The target was the TipAS antibiotic-recognition domain-containing protein from Cellulomonas persica.

Target sequence: MAWDAAGMSLLPQRSRDARNMLLDAALEFGANWRRDVAELAAERLPELDGQERTALVQEITDVRSGIESWVLRRWEEVGGSWSRADAESAETHVRTAYPWVDERNAEHAVSQATYYAWHG

Starting minibinder sequence: MSERERRELKREFRRLLRRLVRLVEEGEEDPEELMEAGFNAFHFYNRYAVDGDLGFEDDPEDEEILERFFERADEAWERAMERAEERERRQ

Modelled complex:
Amino acid sequence: MAWDAAGMSLLPQRSRDARNMLLDAALEFGANWRRDVAELAAERLPELDGQERTALVQEITDVRSGIESWVLRRWEEVGGSWSRADAESAETHVRTAYPWVDERNAEHAVSQATYYAWHG
Amino acid sequence: MSERERRELKREFRRLLRRLVRLVEEGEEDPEELMEAGFNAFHFYNRYAVDGDLGFEDDPEDEEILERFFERADEAWERAMERAEERERRQ
């Protein structure tokens, strides 16, 4: 069958997988570090149409920035005395605010945000 | 956590630290390599070591490992950011 009965079940699942794939790429150090999220999306998800890709890029950019800002604020509140409990609380916040974010990306995003906050 | 698991995790941290130290001391200039090595060690630290769970603070030799990690990670960060900013200014 070329499409499901509603078309909706495939889109949400693909969108979740695509969002986590792009977020993972946007969080990578090495060759992807500081690359434009739009470039990553074009490279990794060439099958998305322009409207879908633009929306995804905006969402991933906003999510990464939102996590960084939330962690920095929390980092400052605890005076840089960041514990595992603080990291777990931040990961819970991320997965509550962005339910599609998988466990690995939540851990990675929080850890990366704390790395930036440490140098802040 | 079992003693075996603790030893395995400490060994892995030392492996990540050795790579970071090598890049920094050998003068690596590629900001992507520096940032990756620093972050990999930092991520591991935050996941497994930040609350003292691995016992690095219980032994002066292990405590020196943490001090060296923080020093080299900071140096890698500084160099990587400087090189990346220079690259962007030239563009």

Every structure described here, and every gain, loss or tie in binding, was computed rather than measured.

## Candidate 1

For the binder carrying p.Asn46Leu, p.Arg47Lys and p.Trp77Tyr, predicted association with the target was favored over the starting design. Leu46 exchanged a hydrogen bond to target Thr114 for packing against Ser111 and Thr114. Lys47 preserved the salt bridge to target Glu107, and Tyr77 touched the same residues as the tryptophan had. No mutation could be credited alone, and all three were carried forward in the current lead.

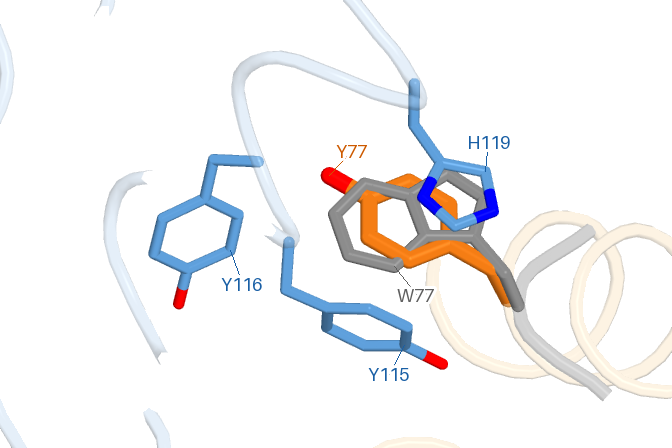
The p.Trp77Tyr site, with the old side chain gray, the new one orange, and target Tyr115, Tyr116 and His119 blue. Throughout, dashed lines are the polar contacts of just the one model drawn; a bond that most other predictions lack is treated as absent in the text.

## Candidate 2

For p.Phe39Thr, p.Tyr48Trp and p.Phe70Trp, the computed binding verdict was unfavorable. Binder Phe39 had spanned target Phe29, His108, Ser111, Gln112 and Tyr115; threonine reached only Phe29 and Tyr115, probably leaving the site underfilled. Trp48 made a backbone hydrogen bond to target Arg84, and Trp70 stayed against target Trp118. The mutations were dropped.

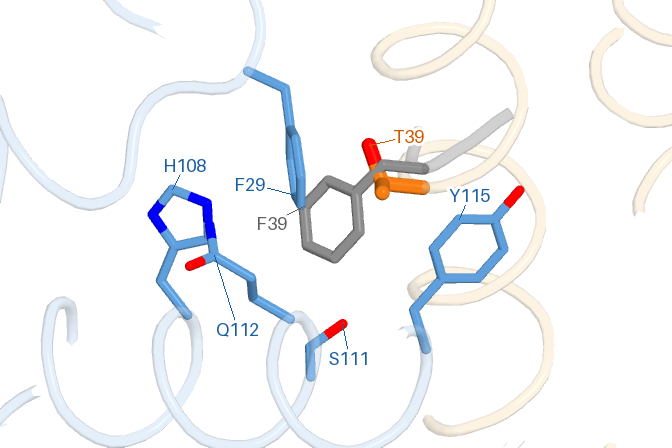
The p.Phe39Thr site among target Phe29, His108, Ser111, Gln112 and Tyr115.

## Candidate 3

In the p.Pro31Trp, p.Met35Leu and p.Ala84Asp variant, predicted binding was much weaker than in the current lead. All three positions kept their partners, and binder Asp84 added a salt bridge to target Arg34. Binder Leu46 lost touch with target Ser111, but this hardly explained so large a decline.

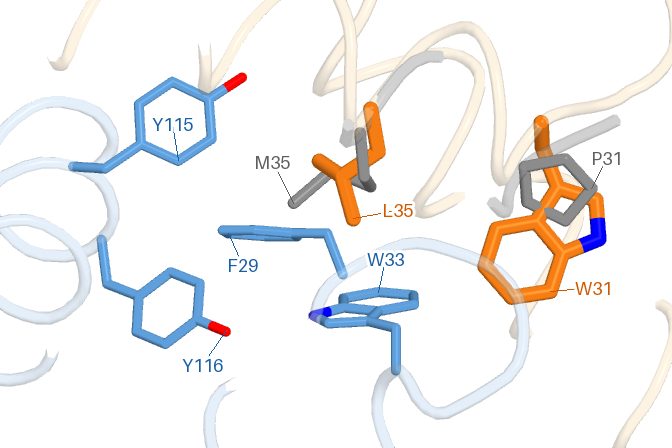
Mutations p.Met35Leu and p.Pro31Trp beside target Phe29, Trp33, Tyr115 and Tyr116.

## Candidate 4

With p.Pro31Trp, p.Phe39Leu and p.Asp74His, modelled association was strongly disfavored relative to the current lead. Leu39, like threonine, failed to reach target His108, Ser111 and Gln112, suggesting that hydrophobicity alone could not replace the ring. His74 settled against target His119 and Trp31 remained on target Trp33, but binder Ala84 and Glu88 both parted from target Arg34.

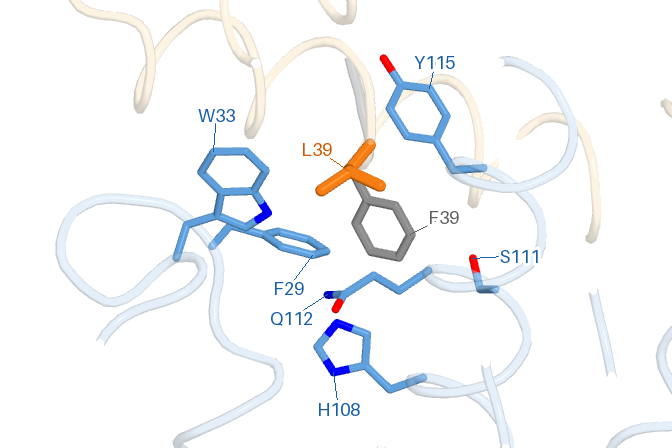
The p.Phe39Leu site with target Phe29, Trp33, His108, Ser111, Gln112 and Tyr115.

## Candidate 5

For p.Gly38Ile, p.Tyr77Gln and p.Met81Leu, the predicted verdict was very unfavorable. Gln77 hydrogen-bonded to target Tyr115 and touched Trp33, but gave up the tyrosine's packing across target Tyr115, Tyr116 and His119, a plausible cost on such an aromatic surface. Ile38 gained no firm contact, Leu81 extended to target Arg34, and binder Phe39 separated from target Tyr115.

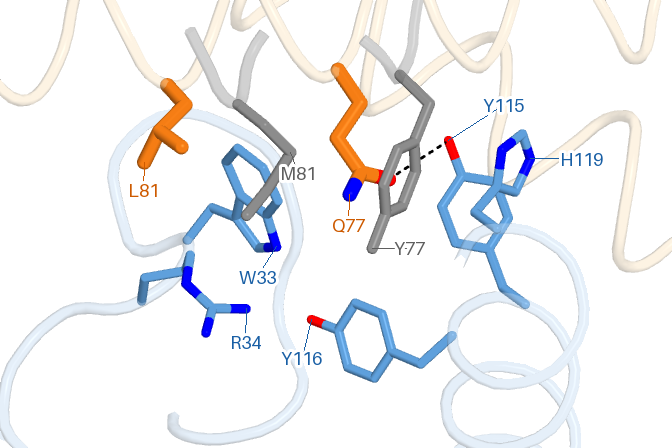
Mutations p.Tyr77Gln and p.Met81Leu with target Trp33, Arg34, Tyr115, Tyr116 and His119.

## Candidate 6

In the p.Asp51Glu, p.Tyr77Phe and p.Ala80Gly variant, binding was expected to be far weaker than in the current lead. Glu51 kept the salt bridge to target Arg84 but lost the hydrogen bond to its backbone, and binder Leu46 left target Ser111 and Thr114. Phe77 preserved the ring contacts, while glycine at position 80 may have loosened the binder's third helix.

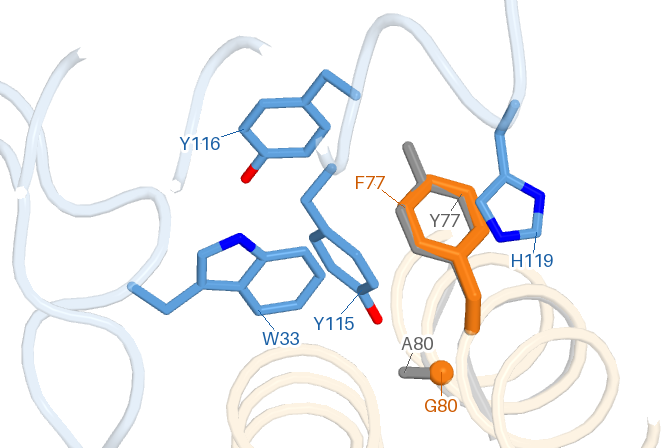
Mutations p.Tyr77Phe and p.Ala80Gly with target Trp33, Tyr115, Tyr116 and His119.

## Candidate 7

For the binder carrying p.Tyr48Thr, p.Asp51Glu and p.Phe70Val, predicted association was disfavored relative to the current lead. Glu51 still touched target Arg84 but formed no salt bridge, again suggesting that the shorter aspartate fitted better. Thr48 found no lasting partner, Val70 stayed on target Trp118, and binder Lys47 lost its backbone hydrogen bond to target Arg84.

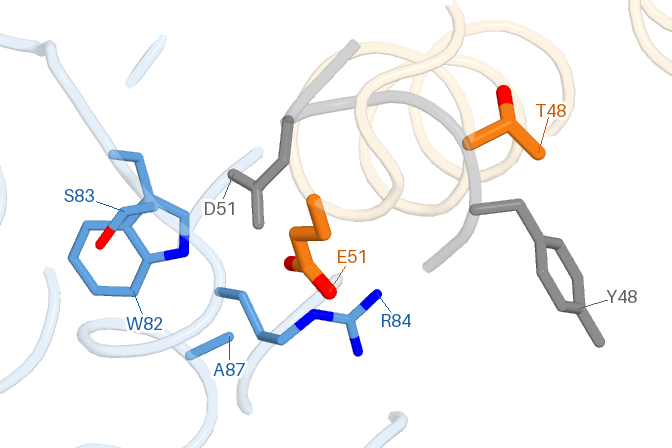
Mutations p.Asp51Glu and p.Tyr48Thr near target Trp82, Ser83, Arg84 and Ala87.

## Candidate 8

The computed verdict on p.Glu32Asp, p.Phe39Leu and p.Lys47Arg was strongly unfavorable. The binder could not be placed reliably, so its new contacts were unknown. Removing the Phe39 ring was a plausible cause, though it could not be separated from the other changes.

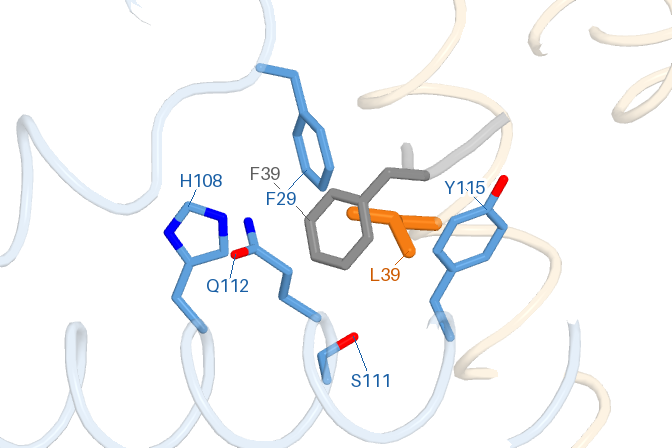
The p.Phe39Leu site with target Phe29, His108, Ser111, Gln112 and Tyr115.

## Candidate 9

With p.Met35Phe, p.Asp74Asn and p.Glu88Gln, modelled binding was much weaker than in the current lead. Neutral Gln88 lost the salt bridge to target Arg34, which may have contributed, and Asn74 remained marginal. Phe35 added target Tyr116 to the methionine's partners, so broader contact at one position did not ensure a better prediction.

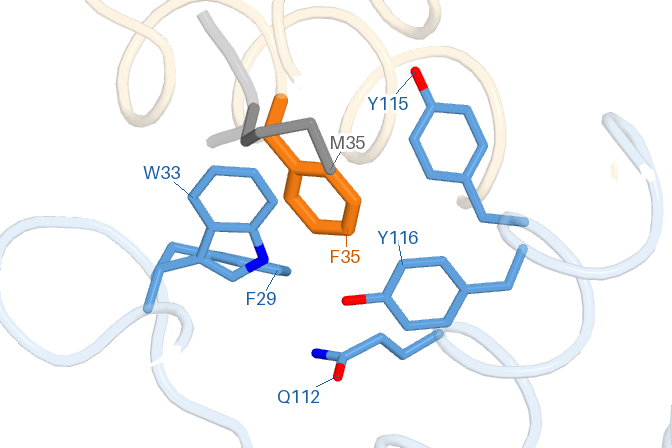
The p.Met35Phe site among target Phe29, Trp33, Gln112, Tyr115 and Tyr116.

## Candidate 10

For the binder carrying p.Tyr48Lys, p.Asp53Gln and p.Ala80Phe, predicted association was heavily disfavored relative to the current lead. No dependable bound arrangement emerged. Binder Asp53 had formed a salt bridge with target Arg84, and removing that charge while adding a lysine nearby may have made the region less hospitable to the arginine.

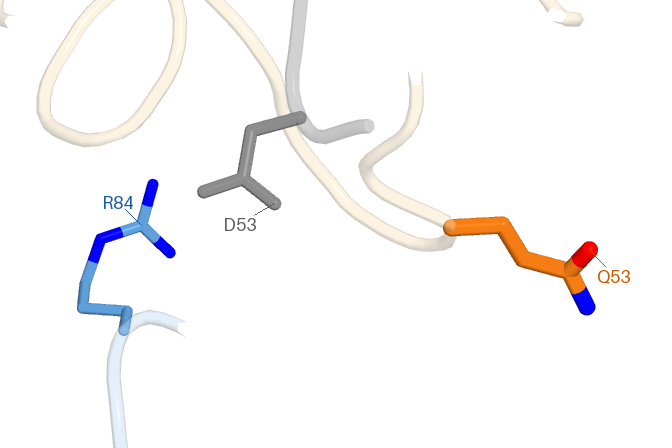
The p.Asp53Gln site near target Arg84, with the variant laid onto the earlier design's pose.

## Candidate 11

For p.His43Tyr, p.Leu46Glu and p.Tyr77Trp, the modelled binding verdict was unfavorable. Tyr43 hydrogen-bonded to target Glu107 instead of Ser111, and Trp77 kept the tyrosine's partners. Glu46 gained hydrogen bonds to target Trp82 and Ser111 but left Thr114; those bonds perhaps failed to repay the cost of stripping water from a carboxylate.

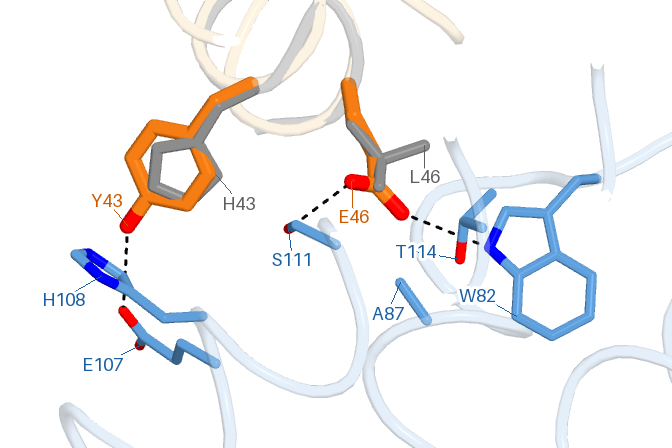
Mutations p.Leu46Glu and p.His43Tyr with target Trp82, Glu107, Ser111 and Thr114.

## Candidate 12

In the p.Met35Leu, p.Glu36Gln and p.Phe39Trp variant, predicted binding was about as strong as in the current lead. Trp39 covered most of the phenylalanine's site and hydrogen-bonded to target Ser111, suggesting that another large aromatic could serve there. Leu35 lost target Tyr115, and Gln36 shifted from target Gly30 to Phe29. The mutations were not retained.

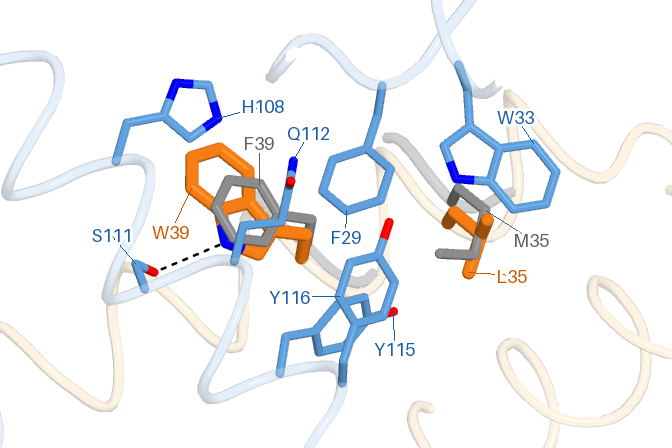
Mutations p.Phe39Trp and p.Met35Leu with target Phe29, Trp33, His108, Ser111 and Tyr115.

## Candidate 13

With p.Leu46Phe, p.Tyr48Gln and p.Asp74Ile, computed association was strongly disfavored relative to the current lead. The complex was too uncertain for contacts to be assigned. Of the replaced residues, only Leu46 had been firmly engaged, against target Ser111 and Thr114, where a phenyl ring may have been too bulky.

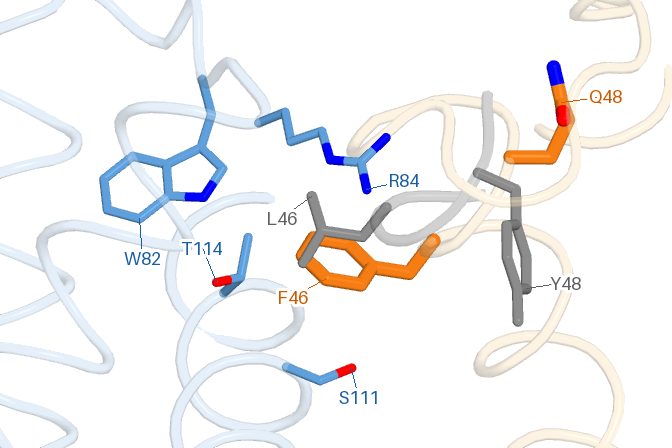
Mutations p.Leu46Phe and p.Tyr48Gln with target Trp82, Arg84, Ser111 and Thr114.

## Candidate 14

The predicted verdict on p.Glu32Met, p.His43Tyr and p.Ala80Trp was very unfavorable. No trustworthy placement was available to explain it. Binder His43 had hydrogen-bonded to target Ser111, and binder Ala80 had grazed target Trp33, where tryptophan, like the earlier phenylalanine, may have lacked room.

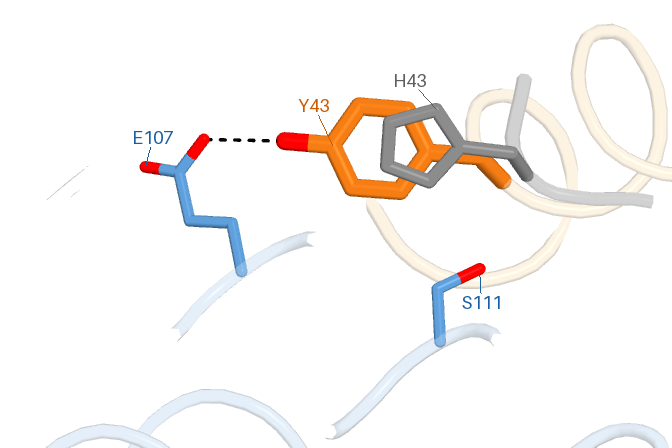
The p.His43Tyr site with target Glu107 and Ser111.

## Candidate 15

In the p.Leu20Thr, p.Val50Ile and p.Ala73Asp variant, predicted binding was stronger than in the current lead. The larger Ile50 reached target Trp82 while keeping Ser83 and Arg84. Asp73 traded the alanine's contact with target Trp118 for hydrogen bonds to Tyr115 and His119, whose side chains can both donate to a carboxylate. Either change could have helped, whereas binder position 20 stayed outside the interface. All three mutations passed into the current lead.

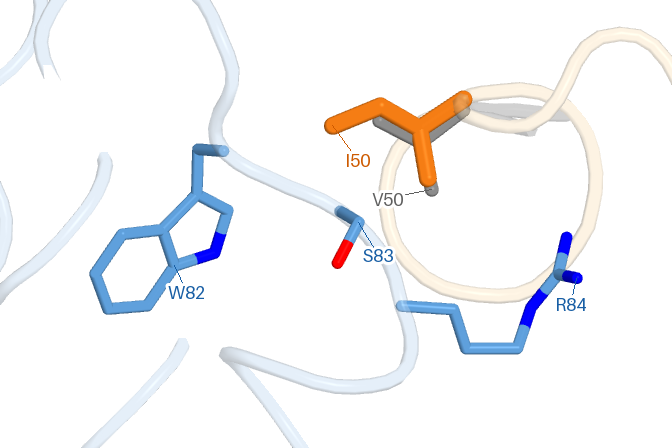
The p.Val50Ile site beside target Trp82, Ser83 and Arg84.

## Candidate 16

For the binder carrying p.Leu46Ile, p.Asp73Glu and p.Met81Arg, modelled association was heavily disfavored relative to the current lead. Glu73 preserved the aspartate's hydrogen bonds, so the trouble probably lay elsewhere. The β-branched Ile46 lost the leucine's packing, Arg81 only brushed target Trp33, and binder Ala84 and Glu88 disengaged from target Arg34.

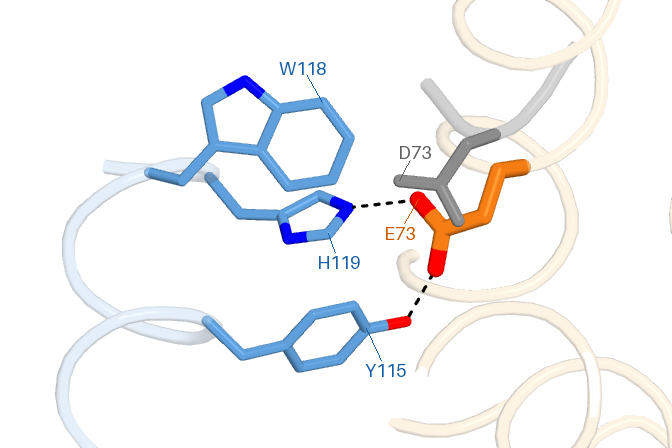
The p.Asp73Glu site with target Tyr115, Trp118 and His119.

## Candidate 17

For p.Glu32Asp, p.Asp51Glu and p.Ala84Glu, the computed verdict was unfavorable. Binder positions 32 and 84 kept their partners, but Glu51 lay against target Arg84 without the salt bridge or hydrogen bond, and packing by binder His43 and Leu46 diminished. The extra methylene at position 51 probably misplaced the carboxylate.

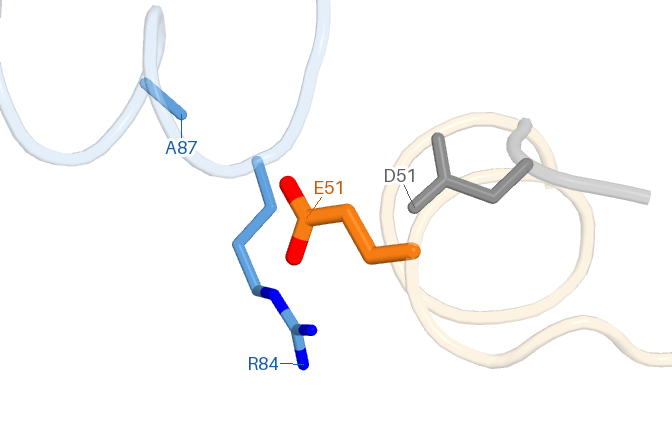
The p.Asp51Glu site near target Arg84 and Ala87, with the old binder laid onto the new pose.

## Candidate 18

With p.Asn40Ala, p.Asp74Ser and p.Glu78Asp, binding was predicted to be about as strong as in the current lead. Binder positions 40 and 78 had no persistent target contact before or after. Ser74 lost a hydrogen bond to target His119 that was apparently dispensable. The current lead was kept.

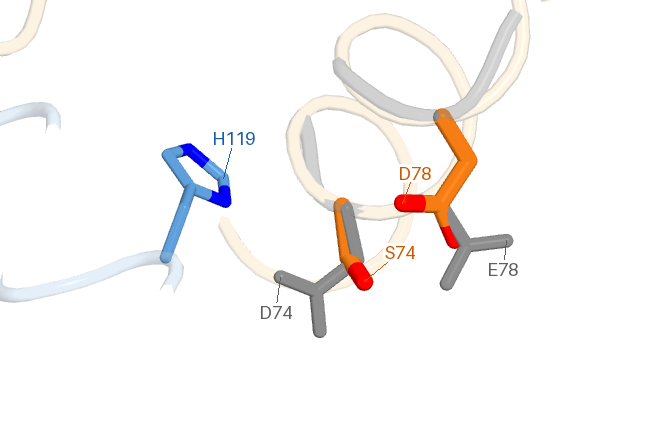
Mutations p.Asp74Ser and p.Glu78Asp with target His119.

## The final design and the target's preferences

Candidate 15 was the best design overall, predicted to bind far better than the start and with a confidently modelled interface. It carried p.Leu20Thr, p.Asn46Leu, p.Arg47Lys, p.Val50Ile, p.Ala73Asp and p.Trp77Tyr.

Final sequence: MSERERRELKREFRRLLRRTVRLVEEGEEDPEELMEAGFNAFHFYLKYAIDGDLGFEDDPEDEEILERFFERDDEAYERAMERAEERERRQ

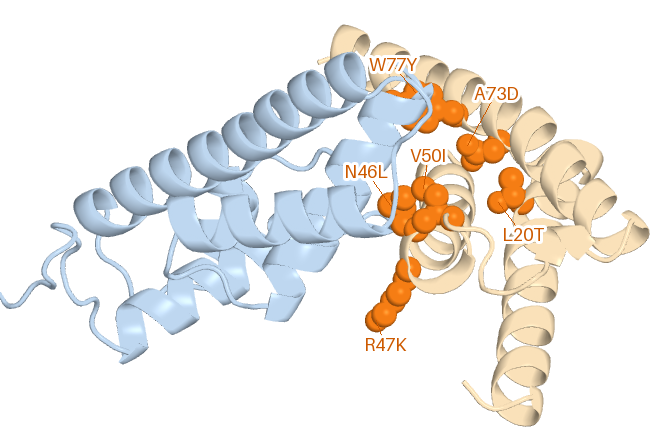
The final complex, with the target pale blue, the binder pale orange, and side chains that differ from the start as orange spheres.

Because mutations always came in groups, preferences at single positions remained inferences. On the binder's second helix, the predictions favored a large aromatic at 39, spanning target Phe29, His108 and Tyr115, and leucine at 46 against target Ser111 and Thr114. Binder Met35 and Phe42 supplied further hydrophobic packing, His43 a hydrogen bond to target Ser111, and Lys47 a countercharge for target Glu107.

In the following loop, they favored isoleucine at 50 and aspartates at 51 and 53 around target Arg84. On the third helix, they favored a hydrogen-bond acceptor at 73 and tyrosine at 77 facing target Tyr115 and His119, with Phe70 on target Trp118, Met81 on target Trp33 and Glu88 paired with target Arg34.

The predictions went against designs that shrank binder residue 39, lengthened Asp51, neutralized Asp53 or Glu88, put tryptophan at 31 or tyrosine at 43, replaced Ala80 with glycine or a large ring, or placed a charged, aromatic or β-branched side chain at 46.